Researcher: The target is a glutaredoxin family protein from an Acidobacteriota bacterium: MVMTITIYSRPGCHLCDEMKAVVTRTLERAGGDVRVEEVDISTDRDLEARYGLEIPVLLVSGRKVAKYRISEQELLRVIDQPQ
The starting binder is a nanobody, numbered sequentially along its chain: QVQLVESGGGLVQAGDSLRVSCAGSGFIFEEAILGWFRQAPGKEREFVASIEDEDDINYADSVRGRFTISRDNAESMMYLQMNSLKPEDTAVYYCAALIFRPVGPNRRVYEYYWGQGTQVTVSS

Structure prediction before any mutation:
Amino acid sequence: MVMTITIYSRPGCHLCDEMKAVVTRTLERAGGDVRVEEVDISTDRDLEARYGLEIPVLLVSGRKVAKYRISEQELLRVIDQPQ
Amino acid sequence: QVQLVESGGGLVQAGDSLRVSCAGSGFIFEEAILGWFRQAPGKEREFVASIEDEDDINYADSVRGRFTISRDNAESMMYLQMNSLKPEDTAVYYCAALIFRPVGPNRRVYEYYWGQGTQVTVSS
């Protein structure tokens, strides 16, 4: 059972860099049942239309769980799964 | 293909030191965040230590001050020096690498890769 975390971001985005750091630190401790996909939306018209005013956007298994910021504690809680 | 191979495990007495090693291949070693995890019988795998670079090293509370993680990027090796070993440290120790892989011009994926583990047994 592999959980996918998706980060929608844009180059030069300070909040995006911060969210990526939070996600990375969480992964370092979580032990590898999680995969992270980072997507640059600046070259995708549909993603820019859907998420461009909300970036960074964090999705877990396709579900939006945060925009702009998330704490490590909140992310660990969202990732917490049986098994 | 990514490979991580642990070595250096064994049977030691409480209070002894032991160094375990991990050799990596099939990826750009210096770009990976590296770590050690361990699993005792009947327990879930738990975090031990991680290293991104010399200024970004993390330890589990249970090993802080006793274990030291390090890496040698030139030799594609990571190490865990374990001092003042306790019976509670008995476990299979796994090398892990968090690796970034571009999967398209605007898309990157990062995920853990694991070694097969090396047994460390600490007798009282």
């Amino acid at each position: 059972m592999v959980m996918t975390i998706t980060i929608y971001s844009r180059p030069g985005c300070h909040l995006c860099d911060e969210m990526k750091a939070v996600v990375t630190r969480t992964l370092e401790r979580a032990g590898g049942d999680v995969r992270v996909e980072e997507v640059d939306i600046s070259t995708d018209r549909d993603l820019e239309a859907r998420y461009g005013l909300e970036i960074p956007v964090l999705l877990v298994s396709g579900r939006k769980v945060a925009k702009y910021r998330i704490s490590e504690q909140e992310l660990l809680r969202v990732i917490d799964q049986p098994q | 293909q990514v490979q991580l191979v642990e070595s250096g495990g064994g049977l030691v007495q409480a209070g002894d030191s032991l160094r375990v090693s991990c050799a990596g291949s099939g990826f750009i070693f210096e770009e990976a965040i590296l770590g050690w995890f361990r699993q005792a019988p009947g327990k879930e795998r738990e975090f031990v230590a991680s290293i991104e670079d010399e200024d970004d090293i993390n330890y589990a509370d249970s090993v802080r001050g006793r274990f030291t993680i390090s890496r040698d990027n030139a030799e594609s090796m990571m190490y865990l020096q374990m001092n003042s070993l306790k019976p509670e440290d008995t476990a299979v120790y796994y090398c892990a690498a968090l690796i970034f892989r571009p999967v398209g011009p605007n898309r990157r994926v990062y995920e853990y890769y694991w070694g097969q583990g090396t047994q460390v047994t600490v007798s009282s």
Where do they meet?

Modeller: The binder's CDR3 loop pairs backbone to backbone with the target's V36, E38 and D40, along an exposed strand. Other binder residues meet the helix carrying L27 and E28, and the loop at G31 and G32. All structures here are computed rather than measured, as is every verdict on whether binding rises, falls or holds.

Researcher: In CDR3, Y110 packs and pairs with the target's V36, while Y112 touches L27 and G32 and hydrogen-bonds to the helix backbone. Does Y110T+Y112F weaken binding?

Modeller: No, it is predicted to strengthen it greatly, and this variant becomes the baseline. T110 keeps the backbone bond, and F112 rests against the target's G31. Threonine suits strands, and phenylalanine has no hydroxyl to bury, but either mutation could be responsible.

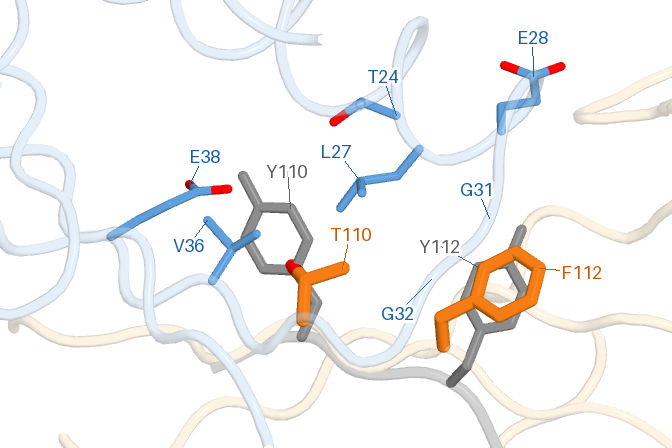
Y110T+Y112F near the target's L27, G31 and V36, with old side chains gray, new ones orange and target residues blue. These views use one predicted model apiece and draw its polar contacts as dashes; the description keeps to bonds found in a majority of the models.

Researcher: The binder's F100 only grazes the target's T24, while R108 holds E38 through backbone pairing and a salt bridge. Would F100R+R108V be worth keeping?

Modeller: Not especially; predicted binding barely changes, so the baseline stays. V108 preserves the pairing and R100 takes over the salt bridge, apparently an even trade.

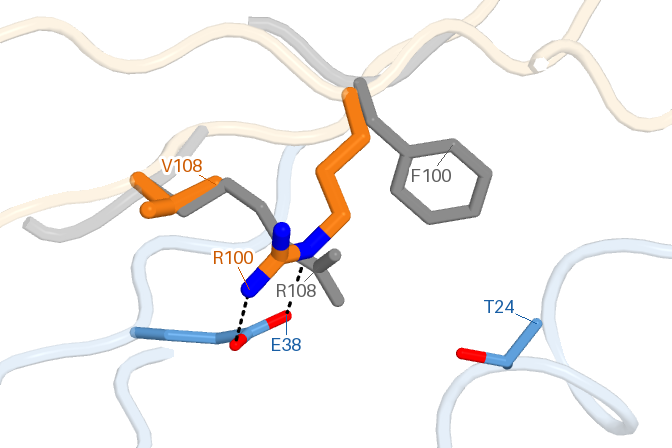
F100R+R108V with the target's T24 and E38.

Researcher: In CDR3, L98 packs against the target's T24 and L27, R107 bridges to E37 and touches V39, and E111 bridges to R35. Does L98H+R107E+E111Q leave affinity intact?

Modeller: No, predicted affinity drops sharply. The binder docks differently, with H98 near the target's Y51 and L53, and neither E107 nor Q111 finds a steady partner. Losing both charge pairs probably unseats the loop.

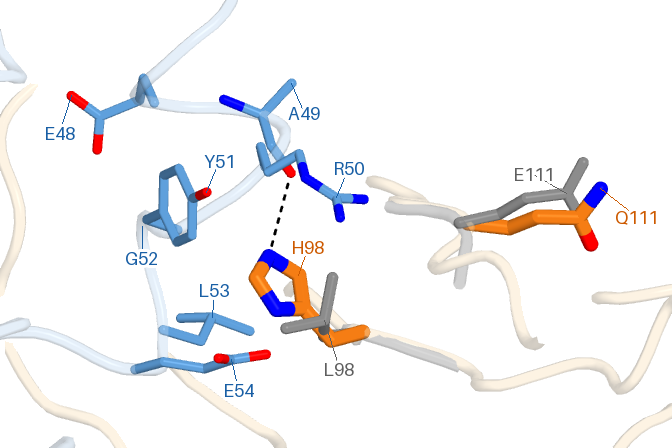
L98H and E111Q near the target's A49, Y51 and L53, with the baseline overlaid on the variant's pose.

Researcher: I33 in CDR1 touches the target's E28. Does I33L+E111I+F112D, which also alters the binder's contacts with R35 and G31, weaken binding?

Modeller: Yes, severely in the prediction, and no reliable pose emerges. Removing a salt bridge while putting a charge near the target's nonpolar L27 is a plausible cause.

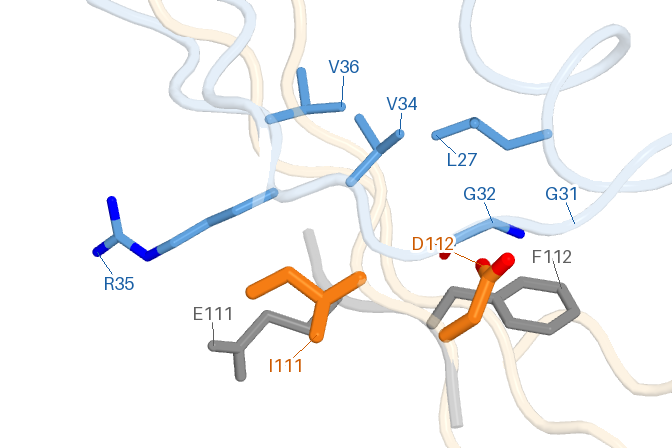
E111I and F112D overlaid on the baseline's pose, near the target's L27, G31 and R35.

Researcher: N58 in CDR2 hydrogen-bonds to the target's E28, and R108 still holds E38. Is N58Y+R108Y worth adopting?

Modeller: No, computed binding declines steeply, with no convincing placement. The rings may be too bulky, and this time no arginine replaces the lost bridge to E38.

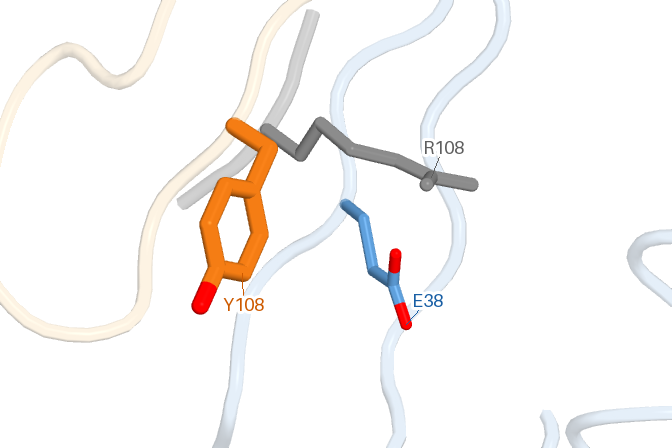
R108Y beside the target's E38.

Researcher: L98I+R107D+R108K changes the binder's contacts with the target's helix, E37 and E38. Does affinity survive?

Modeller: No, it is predicted to fall heavily, and the docking is uncertain. D107 would face the target's acidic E37, making repulsion a likely contributor, although the other mutations may matter too.

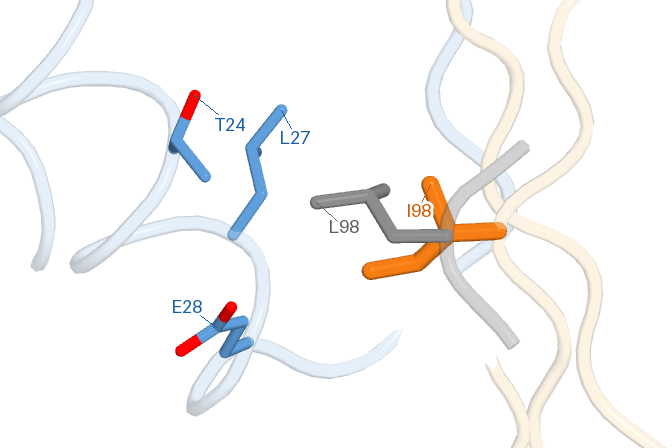
L98I near the target's T24, L27 and E28.

Researcher: The binder's I33 and N58 both contact the target's E28. Does I33Y+N58H weaken binding?

Modeller: No, predicted binding looks unaffected, and the baseline stands. Y33 packs against T24 and E28, and H58 hydrogen-bonds to R29. The binder's S50 loses its bond to E28 and R108 its salt bridge, perhaps cancelling the gains.

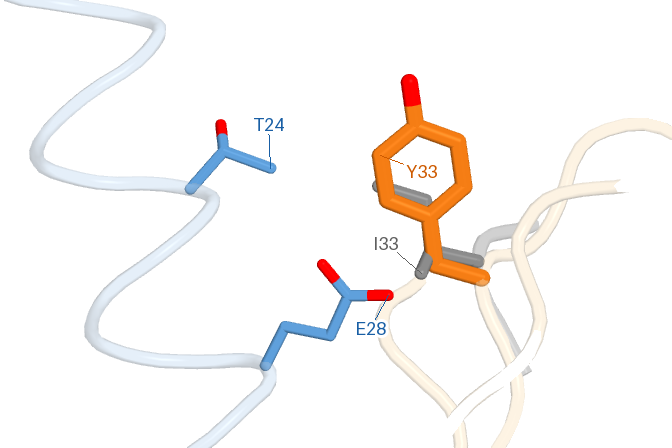
I33Y with the target's T24 and E28.

Researcher: F100R+R108V+E111D revisits the binder residues beside the target's T24 and E38, and shortens the acid paired with R35. Would that be worth keeping?

Modeller: Yes, modelled binding improves, giving a new baseline. R100 bridges to E38, V108 keeps the backbone pairing, and D111 still bridges to R35. Since F100R+R108V alone is neutral, E111D makes the difference in this background. The shorter side chain may hold the same charge pair with less flexibility.

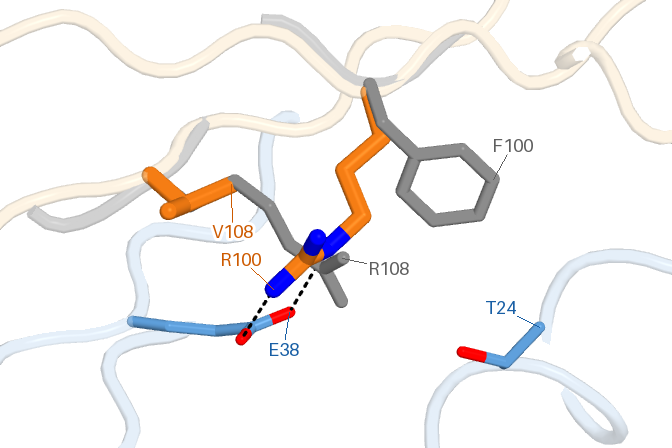
F100R+R108V beside the target's T24 and E38.

Researcher: E52 in CDR2 sits near the target's like-charged E28, R107 grips E37 and V39, and F112 touches G31. Does E52A+R107Y+F112L leave affinity intact?

Modeller: No, predicted affinity drops a long way. None of the new residues keeps a steady contact. Any relief from repulsion seems outweighed by losing the arginine, the phenylalanine or both.

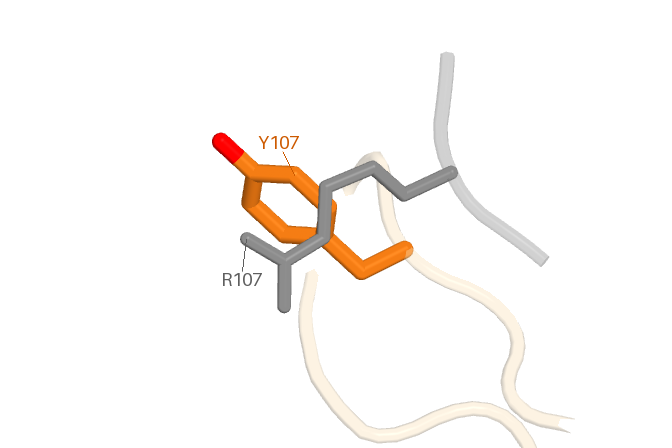
R107Y with the baseline overlaid on the variant's pose, and no target residue close enough to draw.

Researcher: V108 and T110 meet the target's E38 and V36 only through backbone bonds. Does E52N+V108H+T110L, which also removes the acid near E28, weaken binding?

Modeller: Yes, the prediction is weaker. Both backbone bonds survive, but the pose shifts: H108 adds a bond to E38, L110 reaches the target's K20 and T24, and N52 bonds to D17. The larger side chains may push the binder off its earlier helix contacts.

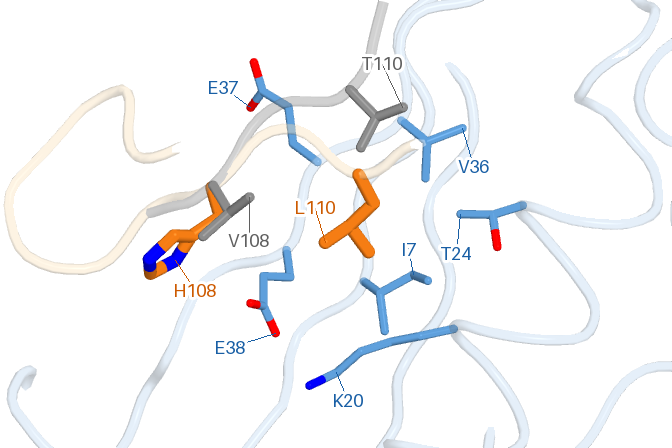
V108H and T110L among the target's K20, T24, V36 and E38.

Researcher: N106 in CDR3 pairs with the target's D40 and hydrogen-bonds to T43, next to R107 on E37 and V39. Is N106M+R107Q worth adopting?

Modeller: No, computed binding declines. M106 keeps the backbone pairing but merely packs against T43, while Q107 retains only V39. The missing hydrogen bond and salt bridge probably account for it.

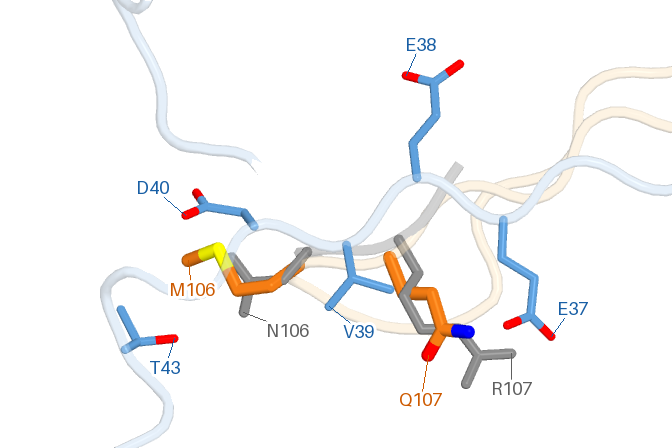
N106M+R107Q along the target's E37 to D40 and T43.

Researcher: In CDR3, L98 now packs against the target's L27 and E28, while P102 and G104 have no lasting contacts. Does L98V+P102R+G104A leave affinity unchanged?

Modeller: No, predicted affinity actually increases, and this becomes the baseline. None of the new residues touches the target steadily, so their contacts don't explain it. The loop may settle differently: in the binder's framework, E44 gains a salt bridge to R29 and F37 moves onto E28.

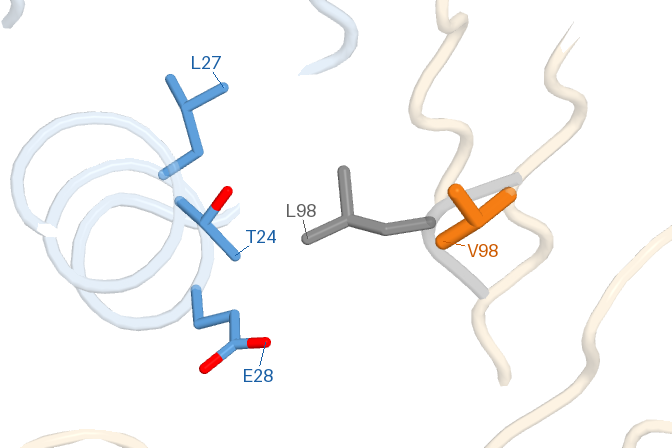
L98V near the target's T24, L27 and E28.

Researcher: The binder's V109 packs against the target's R35, and D111 bridges to it. F112 now packs against L27 and V36 and pairs with V34. Does V109T+D111H+F112M weaken binding?

Modeller: Yes, greatly, by the prediction. T109 bonds to V36's backbone, but H111 merely touches R35 and M112 keeps only L27. Losing the charge pair and the ring's fit likely loosens this end of the strand.

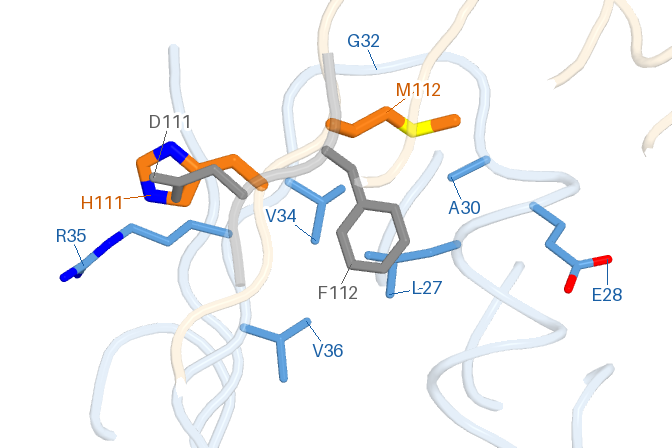
D111H and F112M near the target's L27, V34, R35 and V36.

Researcher: In CDR3, R107 holds the target's E37, V108 pairs with E38, and Y113 packs against D33. Would R107E+V108A+Y113R be worth keeping?

Modeller: No, predicted binding declines sharply, leaving no dependable pose. An acid facing E37 is again suspect, and alanine favors strands less than valine does.

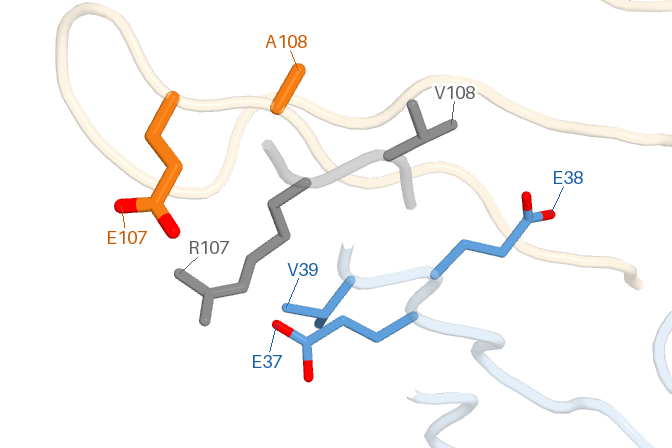
R107E and V108A overlaid on the baseline's pose, beside the target's E37, E38 and V39.

Researcher: The binder's R101 lies near the target's like-charged R35. Does R101E+Y113F, which also changes the ring against D33, leave affinity intact?

Modeller: Yes, modelled affinity is about the same, so the baseline remains. E101 finds no stable partner and F113 still packs against D33. Neither the repulsion nor the hydroxyl seems to matter much.

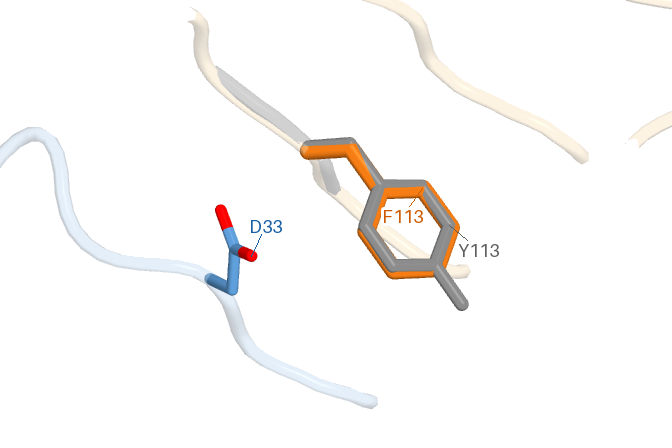
Y113F beside the target's D33.

Researcher: Does R107Y+F112N weaken binding? Those binder residues hold the target's E37 and V39, and L27, V34 and V36, respectively.

Modeller: Yes, the predicted loss is large, with no trustworthy pose. It removes a salt bridge and puts a small polar residue against a hydrophobic patch, and either could be costly.

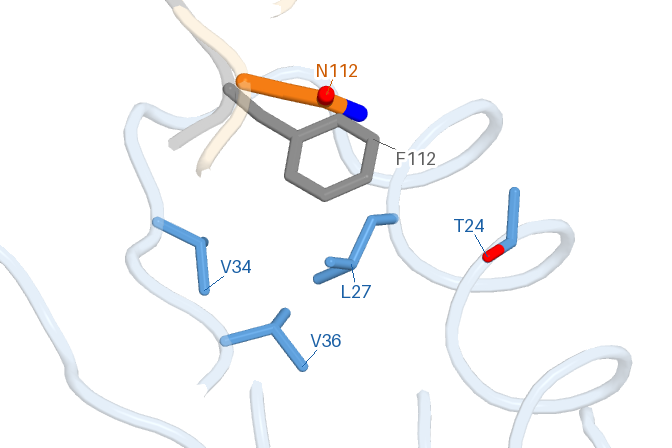
F112N overlaid on the baseline's pose, near the target's L27, V34 and V36.

Researcher: Which design comes out best overall?

Modeller: The one carrying L98V+F100R+P102R+G104A+R108V+Y110T+E111D+Y112F. It has a confident modelled interface and is predicted to bind far better than the start: QVQLVESGGGLVQAGDSLRVSCAGSGFIFEEAILGWFRQAPGKEREFVASIEDEDDINYADSVRGRFTISRDNAESMMYLQMNSLKPEDTAVYYCAAVIRRRVAPNRVVTDFYWGQGTQVTVSS

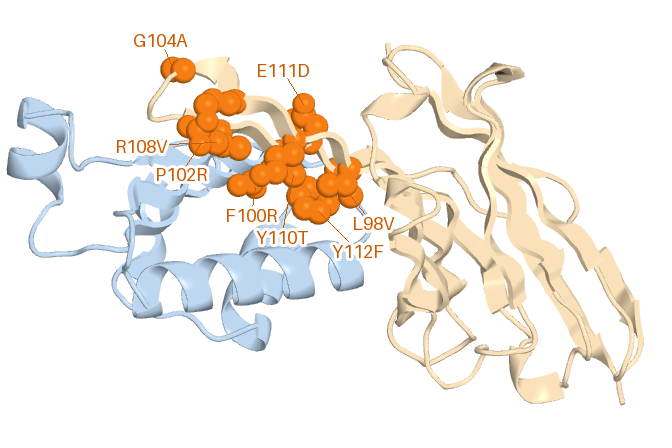
The final complex, with the target pale blue, the binder pale orange and side chains that differ from the start as orange spheres.

Researcher: What does this target want from a binder?

Modeller: The predictions favor a CDR3 that extends the target's sheet, with binder positions 106, 108, 110 and 112 pairing with D40, E38, V36 and V34. Compact, beta-branched residues suit 108 and 110, and polar asparagine suits 106. Charges should complement the strand: R107 for the target's E37, R100 for E38, and an acid at 111, preferably aspartate, for R35. F112 covers the target's L27 and V36, while framework F37, E44 and W114 meet the helix end and following loop.

The predictions argue against bulky rings at 108, losing the charge at 107 or 111, and swapping F112 for a nonaromatic residue. Those changes always come with other mutations, so the evidence lies in the recurring pattern.